Nanobody mutations against a Pseudomonadota recombinase domain-containing protein

The target was a recombinase domain-containing protein from Pseudomonadota, possibly a single domain of it: MSSRVNRKLENSARVCIMIDRFRADGITEPGMLADALNAAGLRTNRGALWSLVEILRFQARPRPAKQIEAVLQLMRYKLI

The starting nanobody, numbered sequentially along the chain rather than by an antibody scheme, was: EVQLVESGGGLVQAGGSLRLSCVASGITKSSKLMAWYRQPPGNERDWVATIYDDLRFYADSVKGRFTVSRDNAKNTLYLQMNSLEPEDTATYYCWDFRNRIWGQGTLVTVSS

Here is the predicted structure of the unmutated complex.
Amino acid sequence: MSSRVNRKLENSARVCIMIDRFRADGITEPGMLADALNAAGLRTNRGALWSLVEILRFQARPRPAKQIEAVLQLMRYKLI
Amino acid sequence: EVQLVESGGGLVQAGGSLRLSCVASGITKSSKLMAWYRQPPGNERDWVATIYDDLRFYADSVKGRFTVSRDNAKNTLYLQMNSLEPEDTATYYCWDFRNRIWGQGTLVTVSS
């Protein structure tokens, strides 16, 4: 079943996935992560641009593990 | 040191097309995450398009008209710009997120 009723949780999962990928490519500074997410068209759950402060707040929150796995499957099949 | 050099800018009529190139040189190959930005005259630099591996992202203002791509063998990032409009007039820069370096820019002028 689709998790469409949790669009904000799905967005958080996409952001987590992209941060993990950016970090693996050597982009680890919070300000640079914010710039990279914005350049990937990703926004906060409120629809705003990412900032250093928003990254720090986001990374302090628990990861949505089930939603991360669901989004990874969609990205593997390129349904996004 | 990594250097980025943009080229392909010029004067073009509205509705026309241009292909920009960004050649990376130095001892480090270009990163997986690279982007095009543009700075319209008298304005701040705006994000245009990003490539990350086989993923491509676009600002809403250019979706459907611009295509970012790259040739890893040539260490070259491309921006194909179709259906150009006067508001696309800007200096276009490429950006390497890993190496944190800008190119010098290439001017695109779109006349009506």

None of these binders was made or tested, and all structures and binding effects are computed predictions.

The first round tried Tyr52Thr in the nanobody's CDR2, with the starting design as the reference. Tyr52 lay against the target's Met18, Arg21, Phe22 and Asp25 and hydrogen-bonded to Asp25. The computed verdict was that the mutation was detrimental. The variant could not be placed reliably on the target. Threonine kept a hydroxyl, but was probably too short to reach Asp25 or cover the helix as the ring had.

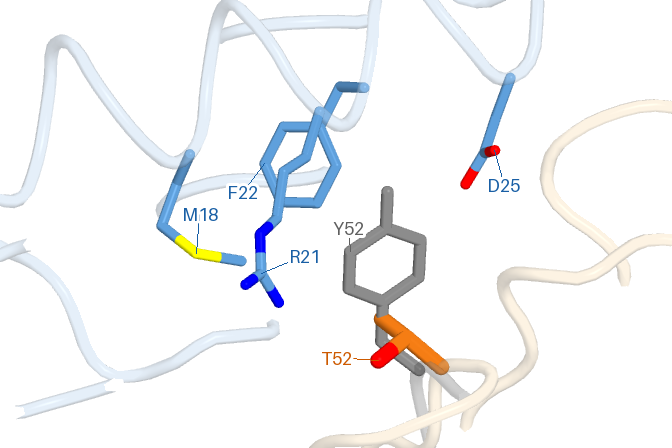
Tyr52Thr beside target Met18, Arg21, Phe22 and Asp25, with the old side chain in gray, the new one in orange and target residues in blue. In every panel, a dashed line is a polar contact in that particular model; the text counts only contacts that most of the models share.

Phe57Met, also in CDR2, replaced a ring that rested on the target's Ala40. It was expected to weaken binding, and it yielded no dependable model of the complex. Methionine is hydrophobic too, so the loss probably lay in trading a flat, rigid surface for a flexible chain.

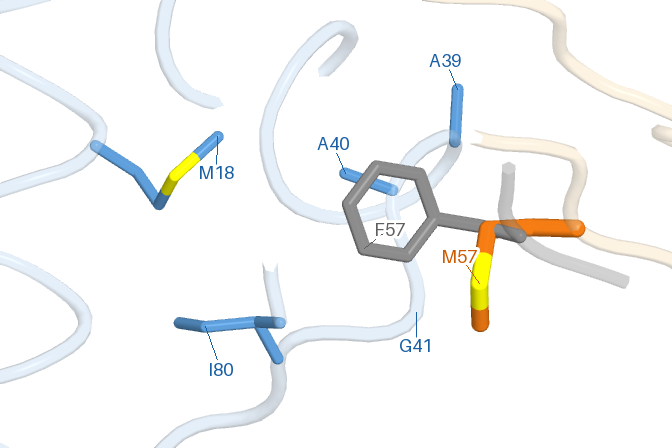
Phe57Met with target Met18, Ala39, Ala40 and Gly41.

Asp54Trp changed a CDR2 residue that had no consistent contact with the target. In simulations of the complex, the variant bound about as favorably as the reference. The tryptophan only grazed target Leu79, which the binder's Leu55 now also touched. These peripheral contacts apparently added little, and Asp54 stayed.

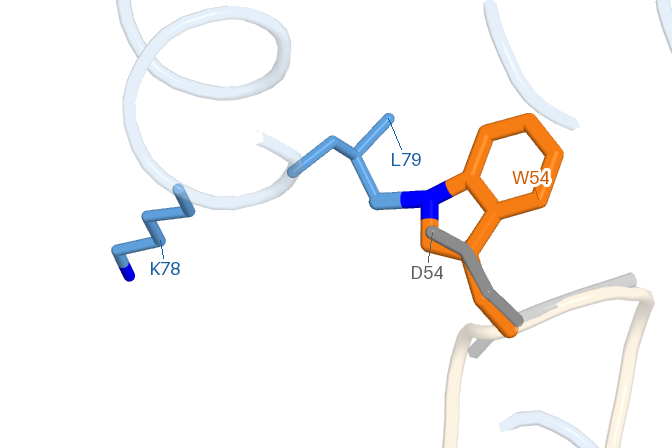
Asp54Trp with target Lys78 and Leu79.

Phe57Leu put a branched aliphatic side chain in place of the ring on target Ala40. Interaction with the target was predicted to be disfavored, and the binding mode became uncertain. Together with the methionine result, this suggested that hydrophobicity alone was not enough at position 57.

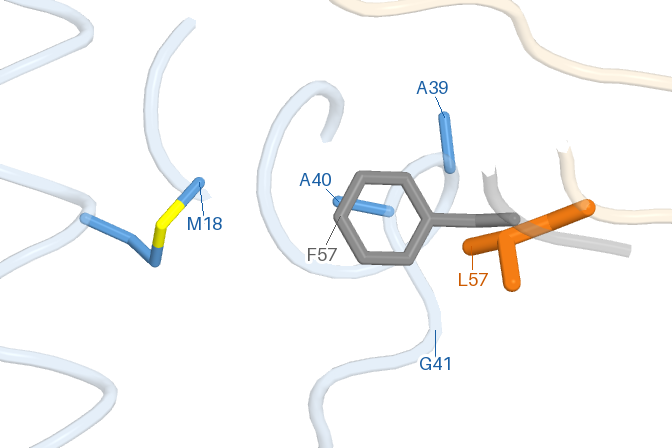
Phe57Leu with target Met18, Ala39, Ala40 and Gly41.

In CDR3, Arg100Ser removed a side chain that formed a salt bridge with target Glu29 and leaned on Met32. Following the mutation, modelled binding was essentially unaltered. Serine made no salt bridge and only brushed Met32, so the charge pair seemed dispensable in this design, as solvent-exposed ones often are. Arg100 was retained.

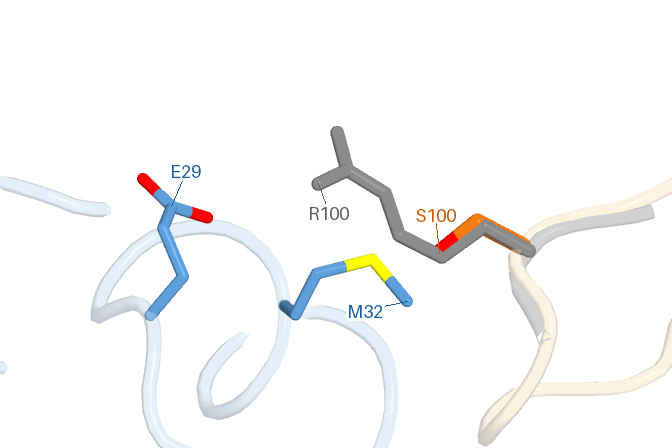
Arg100Ser with target Glu29 and Met32.

Phe57Tyr added a hydroxyl to the ring contacting target Ala40. With this change, the binder was predicted to bind about equally well. Tyrosine sat on Ala40 just as phenylalanine had, consistent with the ring doing the work and the hydroxyl contributing little. The reference did not change.

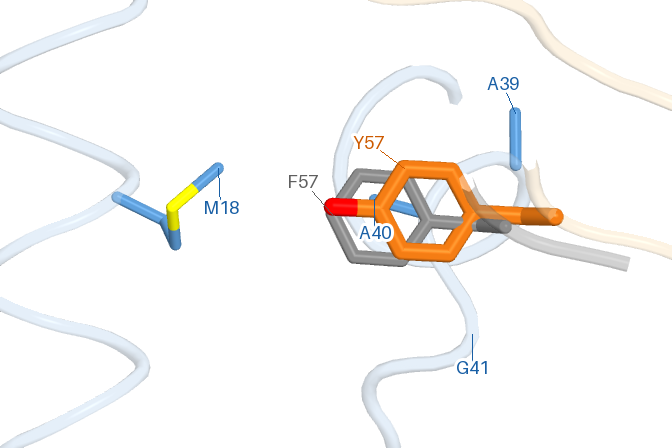
Phe57Tyr with target Met18, Ala39, Ala40 and Gly41.

Arg98His altered a CDR3 residue in marginal contact with target Asp25. The prediction rated it beneficial, and the variant became the reference. Histidine's contact with Asp25 was just as faint, so the contacts did not explain the gain.

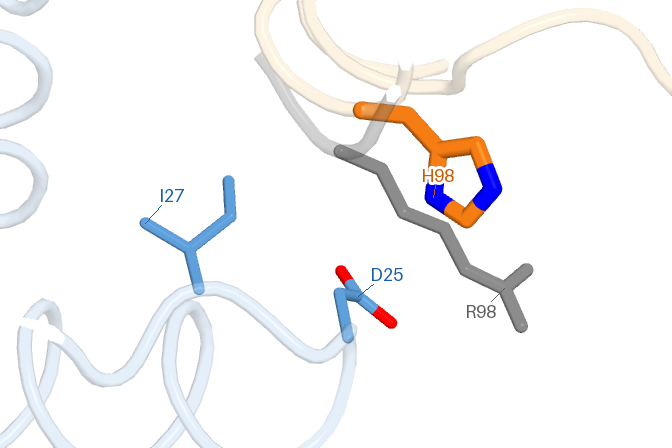
Arg98His with target Asp25 and Ile27.

Next door, Phe97Arg replaced a ring that covered the target's Met32, Asp35, Ala36 and Ala39. It was expected to weaken binding severely. No reliable bound arrangement emerged. Although Asp35 offered a possible charge partner, the patch was mostly nonpolar, and burying a guanidinium group against it was probably too costly.

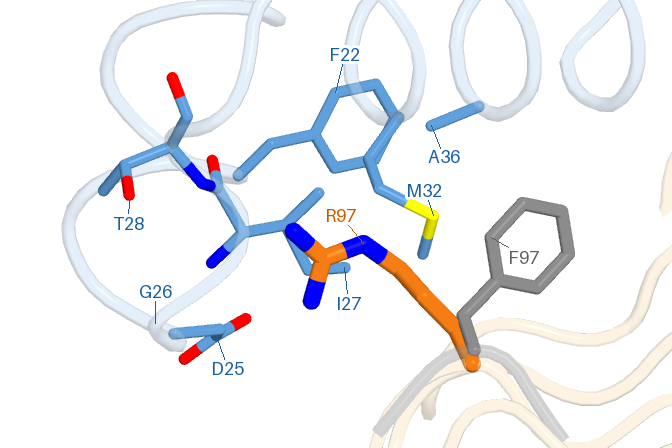
Phe97Arg laid onto the earlier design's pose, with target Ile27, Met32, Ala36 and nearby residues.

His98Leu swapped the histidine that skimmed target Asp25 for a hydrophobic residue. The simulated variant bound about as favorably as the reference. Leucine settled against Gly26 instead, with no evident benefit, which suggested some latitude at this position. His98 was carried forward.

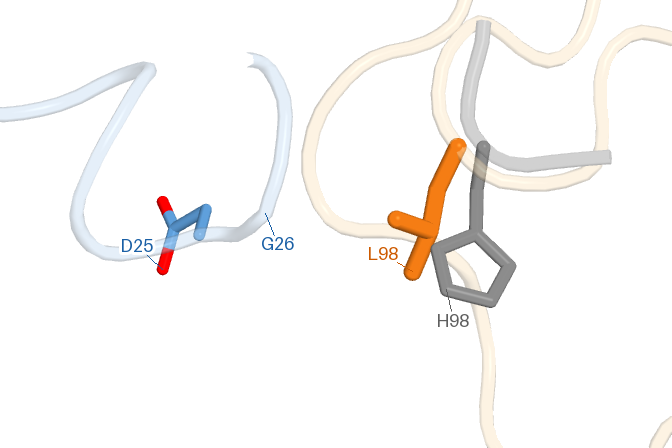
His98Leu with target Asp25 and Gly26.

Phe57Trp enlarged the CDR2 ring, whose only target partner was Ala40. Under this mutation the interaction was predicted to be favored, and the variant became the new reference. Tryptophan reached target Arg14, Met18, Ala40, Leu42 and Met75 and hydrogen-bonded to the Ala40 backbone. The nanobody also shifted. Its framework residue Tyr37 gained a hydrogen bond to the Ala39 backbone, and Trp47 moved its packing from Ala39 to Ala40, gaining a hydrogen bond to that backbone. The binder's Thr50 lost its bond to Ala39, and Leu33 left target Ile27. The indole probably helped by filling more of a largely hydrophobic site while supplying a hydrogen-bond donor, though the repositioning may also have contributed.

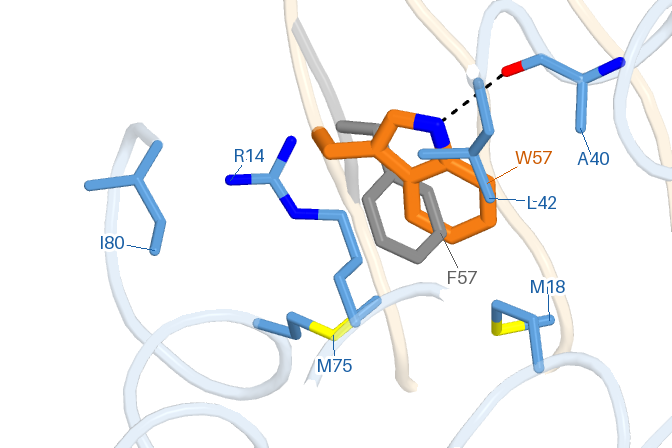
Phe57Trp with target Arg14, Met18, Ala40, Leu42 and Met75, the old binder laid onto the new pose.

Leu55Val shortened a CDR2 residue that, in the new reference, nestled among target Arg21, Leu72, Met75 and Arg76. Following this change, predicted binding was greatly reduced. Valine touched only Leu79, and the binder moved. Its Asp54 lost salt bridges to target Arg21 and Arg76. Binder Arg100 picked up contact with Met32, and Asp53 drew away from the like-charged target Asp25, but these did not compensate. Valine probably lacked the reach and shape to anchor the loop.

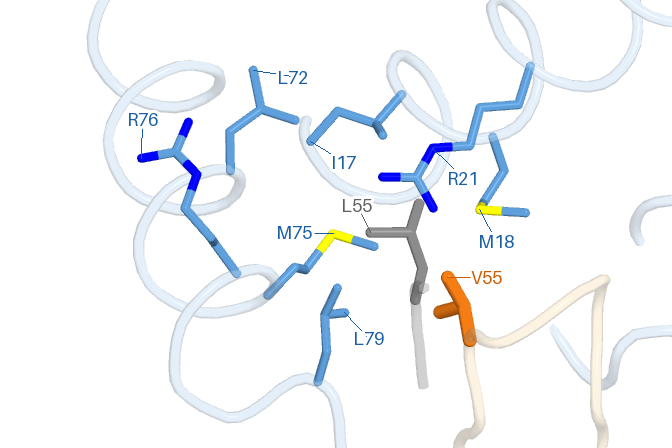
Leu55Val with target Arg21, Leu72, Met75, Arg76 and Leu79.

Thr50Arg changed a CDR2 residue that now sat against target Ala40 and hydrogen-bonded to its backbone. With arginine there, the binder was predicted to bind far worse. The model gave no trustworthy placement. A small polar residue lying so close to the target's main chain probably occupied a space too tight for a long, charged one.

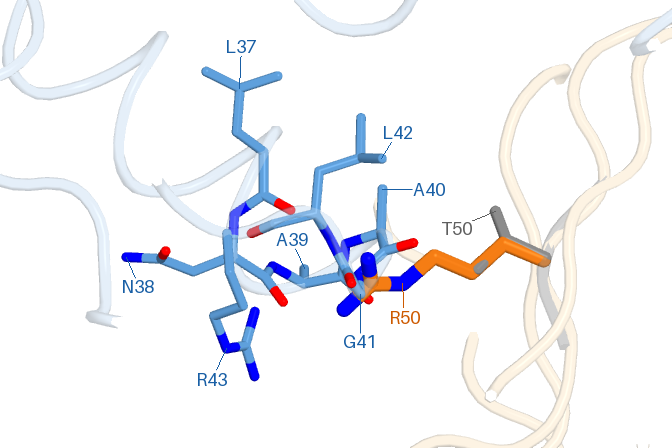
Thr50Arg laid onto the earlier design's pose, with target Asn38, Ala39, Ala40 and Gly41.

Trp95Thr removed a large CDR3 side chain that made only light contact with target Ala39. The computed effect was strongly detrimental, and the complex was no longer well defined. So faint a contact did not account for the loss. The tryptophan may instead have supported CDR3 or the neighboring side chains that faced the target.

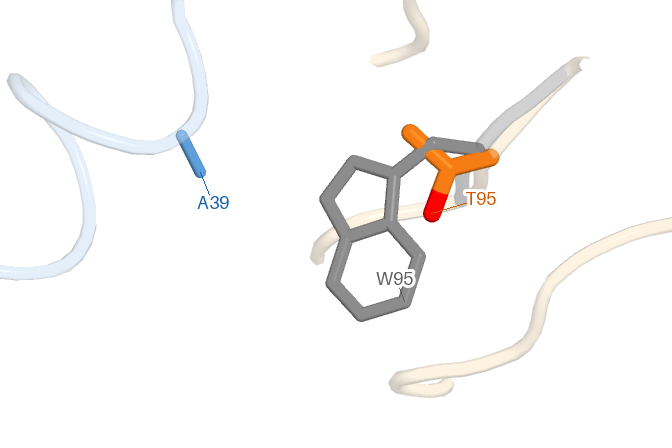
Trp95Thr laid onto the earlier design's pose, with target Ala39.

Leu55Ile kept the size but moved the branch point of the residue lodged among target Arg21, Leu72, Met75 and Arg76. It was expected to weaken binding greatly. Isoleucine held on to Arg21 and Met75 but missed Leu72 and Arg76, and a main-chain hydrogen bond between binder Arg56 and target Met75 disappeared. A new hydrogen bond from binder Tyr37 to the Asn38 backbone, contact between Phe97 and target Ile27, and the separation of Asp53 from target Asp25 did not make up for this. Valine and isoleucine both branch at the beta carbon, so the site appeared to need leucine's shape as well as its bulk.

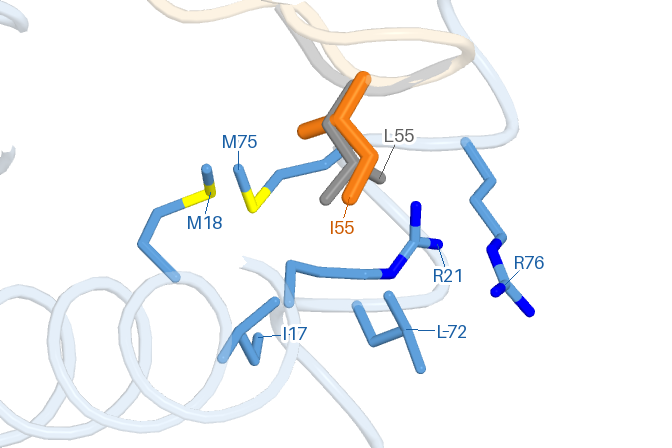
Leu55Ile with target Arg21, Leu72, Met75 and Arg76.

Trp57Met replaced the indole that spanned target Arg14, Met18, Ala40, Leu42 and Met75 and bonded to the Ala40 backbone. In simulations, the variant bound much less favorably than the reference, and its position on the target was unresolved. Methionine offered neither the broad face nor the ring NH, and the result again pointed to a need for an aromatic residue here.

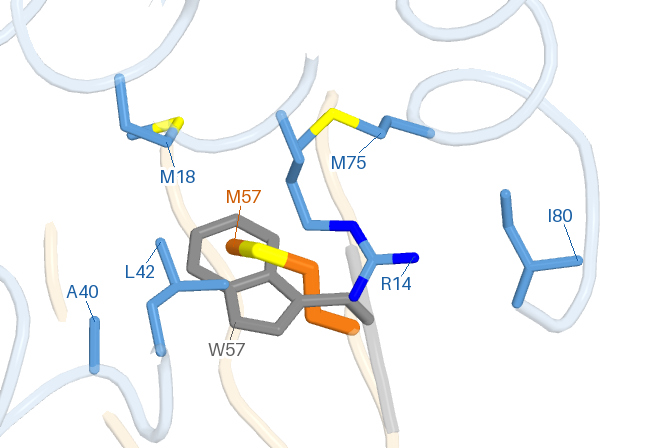
Trp57Met laid onto the earlier design's pose, with target Arg14, Met18, Ala40, Leu42 and Met75.

Phe97Leu placed a smaller hydrophobic residue in CDR3, where the ring now lay on target Asp35, Ala36 and Ala39. The interaction was predicted to be favored, and this variant took over as the reference. Leucine contacted Ile27, Met32 and Ala36, an entirely nonpolar set, and the binder shifted again. Its Leu33 gained contact with target Ala36, and Trp47 returned to Ala39 with both packing and a backbone hydrogen bond. The bonds from Tyr37 to the Ala39 backbone and from Trp47 and Thr50 to the Ala40 backbone were lost. Leucine probably fitted this hydrophobic patch more closely than the ring, without crowding the charged Asp35.

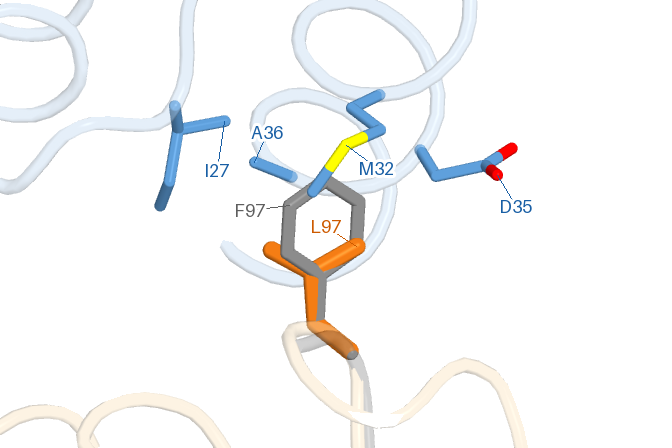
Phe97Leu with target Ile27, Met32, Asp35 and Ala36, the old binder laid onto the new pose.

Arg100Gly removed the CDR3 side chain that paired with target Glu29 and lay along Met32. Following the mutation, computed binding was reduced. Glycine made no lasting contact, and the binder's Leu97 also lost touch with Met32. Since serine had been tolerated earlier, the missing salt bridge was not a sufficient explanation. Glycine may have loosened the loop, or the arginine may have mattered more in this later design.

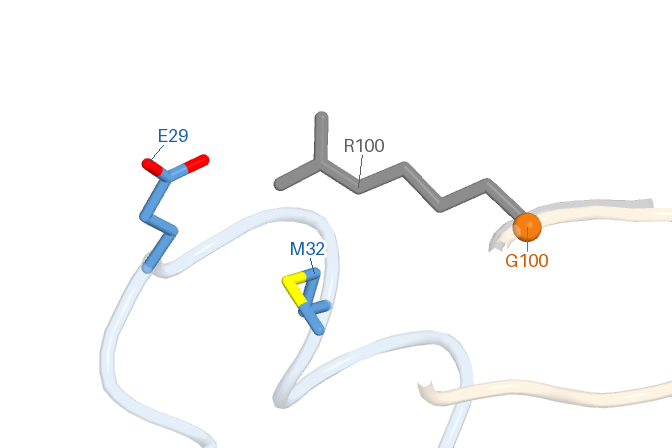
Arg100Gly with target Glu29 and Met32.

Thr50Ile changed the CDR2 threonine, which by now was back against target Ala39 and hydrogen-bonded to its backbone. With this substitution, the binder was predicted to bind far worse, and no convincing complex was obtained. Isoleucine kept the beta branch but added bulk and lacked the hydroxyl. Taken with the arginine result, this suggested that the position needed a compact residue able to hydrogen-bond at short range.

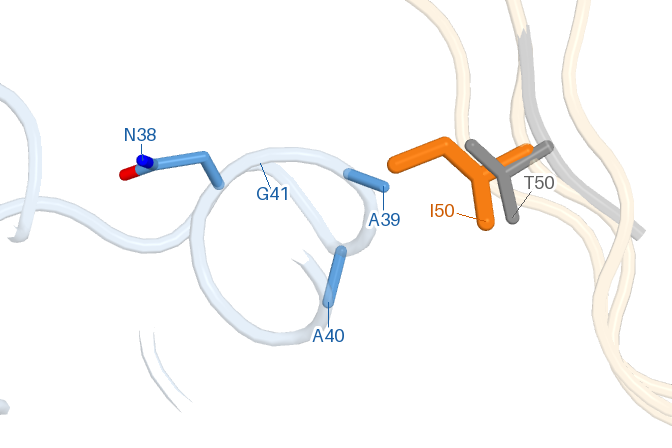
Thr50Ile laid onto the earlier design's pose, with target Asn38, Ala39, Ala40 and Gly41.

Tyr52Arg replaced the CDR2 ring that lay across target Met18, Arg21 and Phe22 and hydrogen-bonded to Asp25. The computed verdict was strongly detrimental, with no settled binding mode. Arginine might have paired with Asp25, but it would have brought a positive charge close to Arg21. Like threonine, it also lacked the aromatic face that this stretch of helix seemed to require.

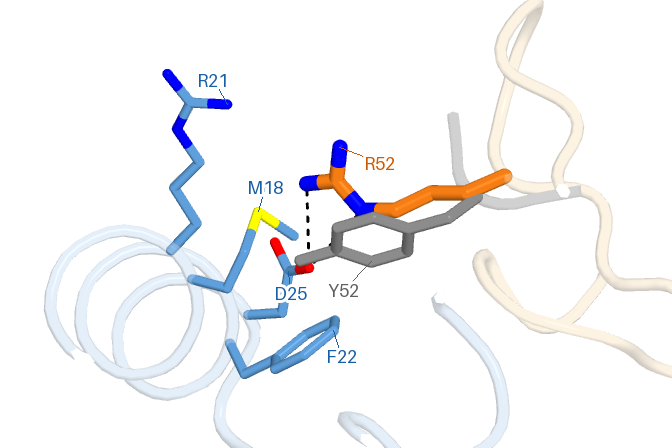
Tyr52Arg with target Met18, Arg21, Phe22 and Asp25.

The best design overall was Phe57Trp/Phe97Leu/Arg98His, which was predicted to bind far better than the starting nanobody and had a confidently modelled interface. Its sequence was: EVQLVESGGGLVQAGGSLRLSCVASGITKSSKLMAWYRQPPGNERDWVATIYDDLRWYADSVKGRFTVSRDNAKNTLYLQMNSLEPEDTATYYCWDLHNRIWGQGTLVTVSS

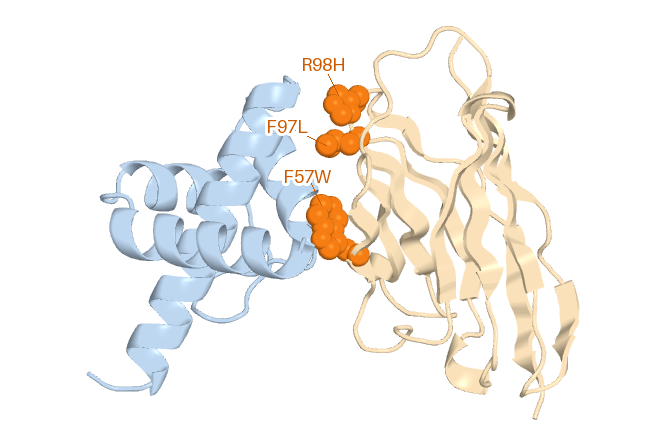
The whole final complex, with the target in pale blue, the binder in pale orange and the side chains that differ from the start as orange spheres.

On the target helix carrying Met18, Arg21, Phe22 and Asp25, the predictions favored a tyrosine at binder position 52, combining a flat ring with a hydrogen bond to Asp25. Between target Met18 and Ala40 they favored an aromatic residue at position 57, with tryptophan best. Beside the backbone of target Ala39 and Ala40 they favored the small, polar Thr50, and on the patch formed by Ile27, Met32 and Ala36 they favored a medium-sized aliphatic residue, Leu97.

Other binder residues completed the final interface, although Lys32, Leu33, Trp47 and Asp53 were never varied. Trp47 packed on target Ala39 to Gly41 and bonded to the Ala39 backbone, Leu33 touched Phe22 and Ala36, and His98 touched Ile27. Salt bridges ran from Lys32 to target Asp25, from Asp53 and Asp54 to Arg21, and from Arg100 to Glu29. Positions 54, 98 and 100 each tolerated a substitution in the design where it was tried. The predictions also favored keeping Trp95, which ended up against target Asp35, and Leu55, although it was not among the final design's main contacts.

The predictions argued against non-aromatic residues at binder positions 52 and 57, larger side chains at 50, beta-branched ones at 55, a small residue at 95, a positive charge at 97 and glycine at 100.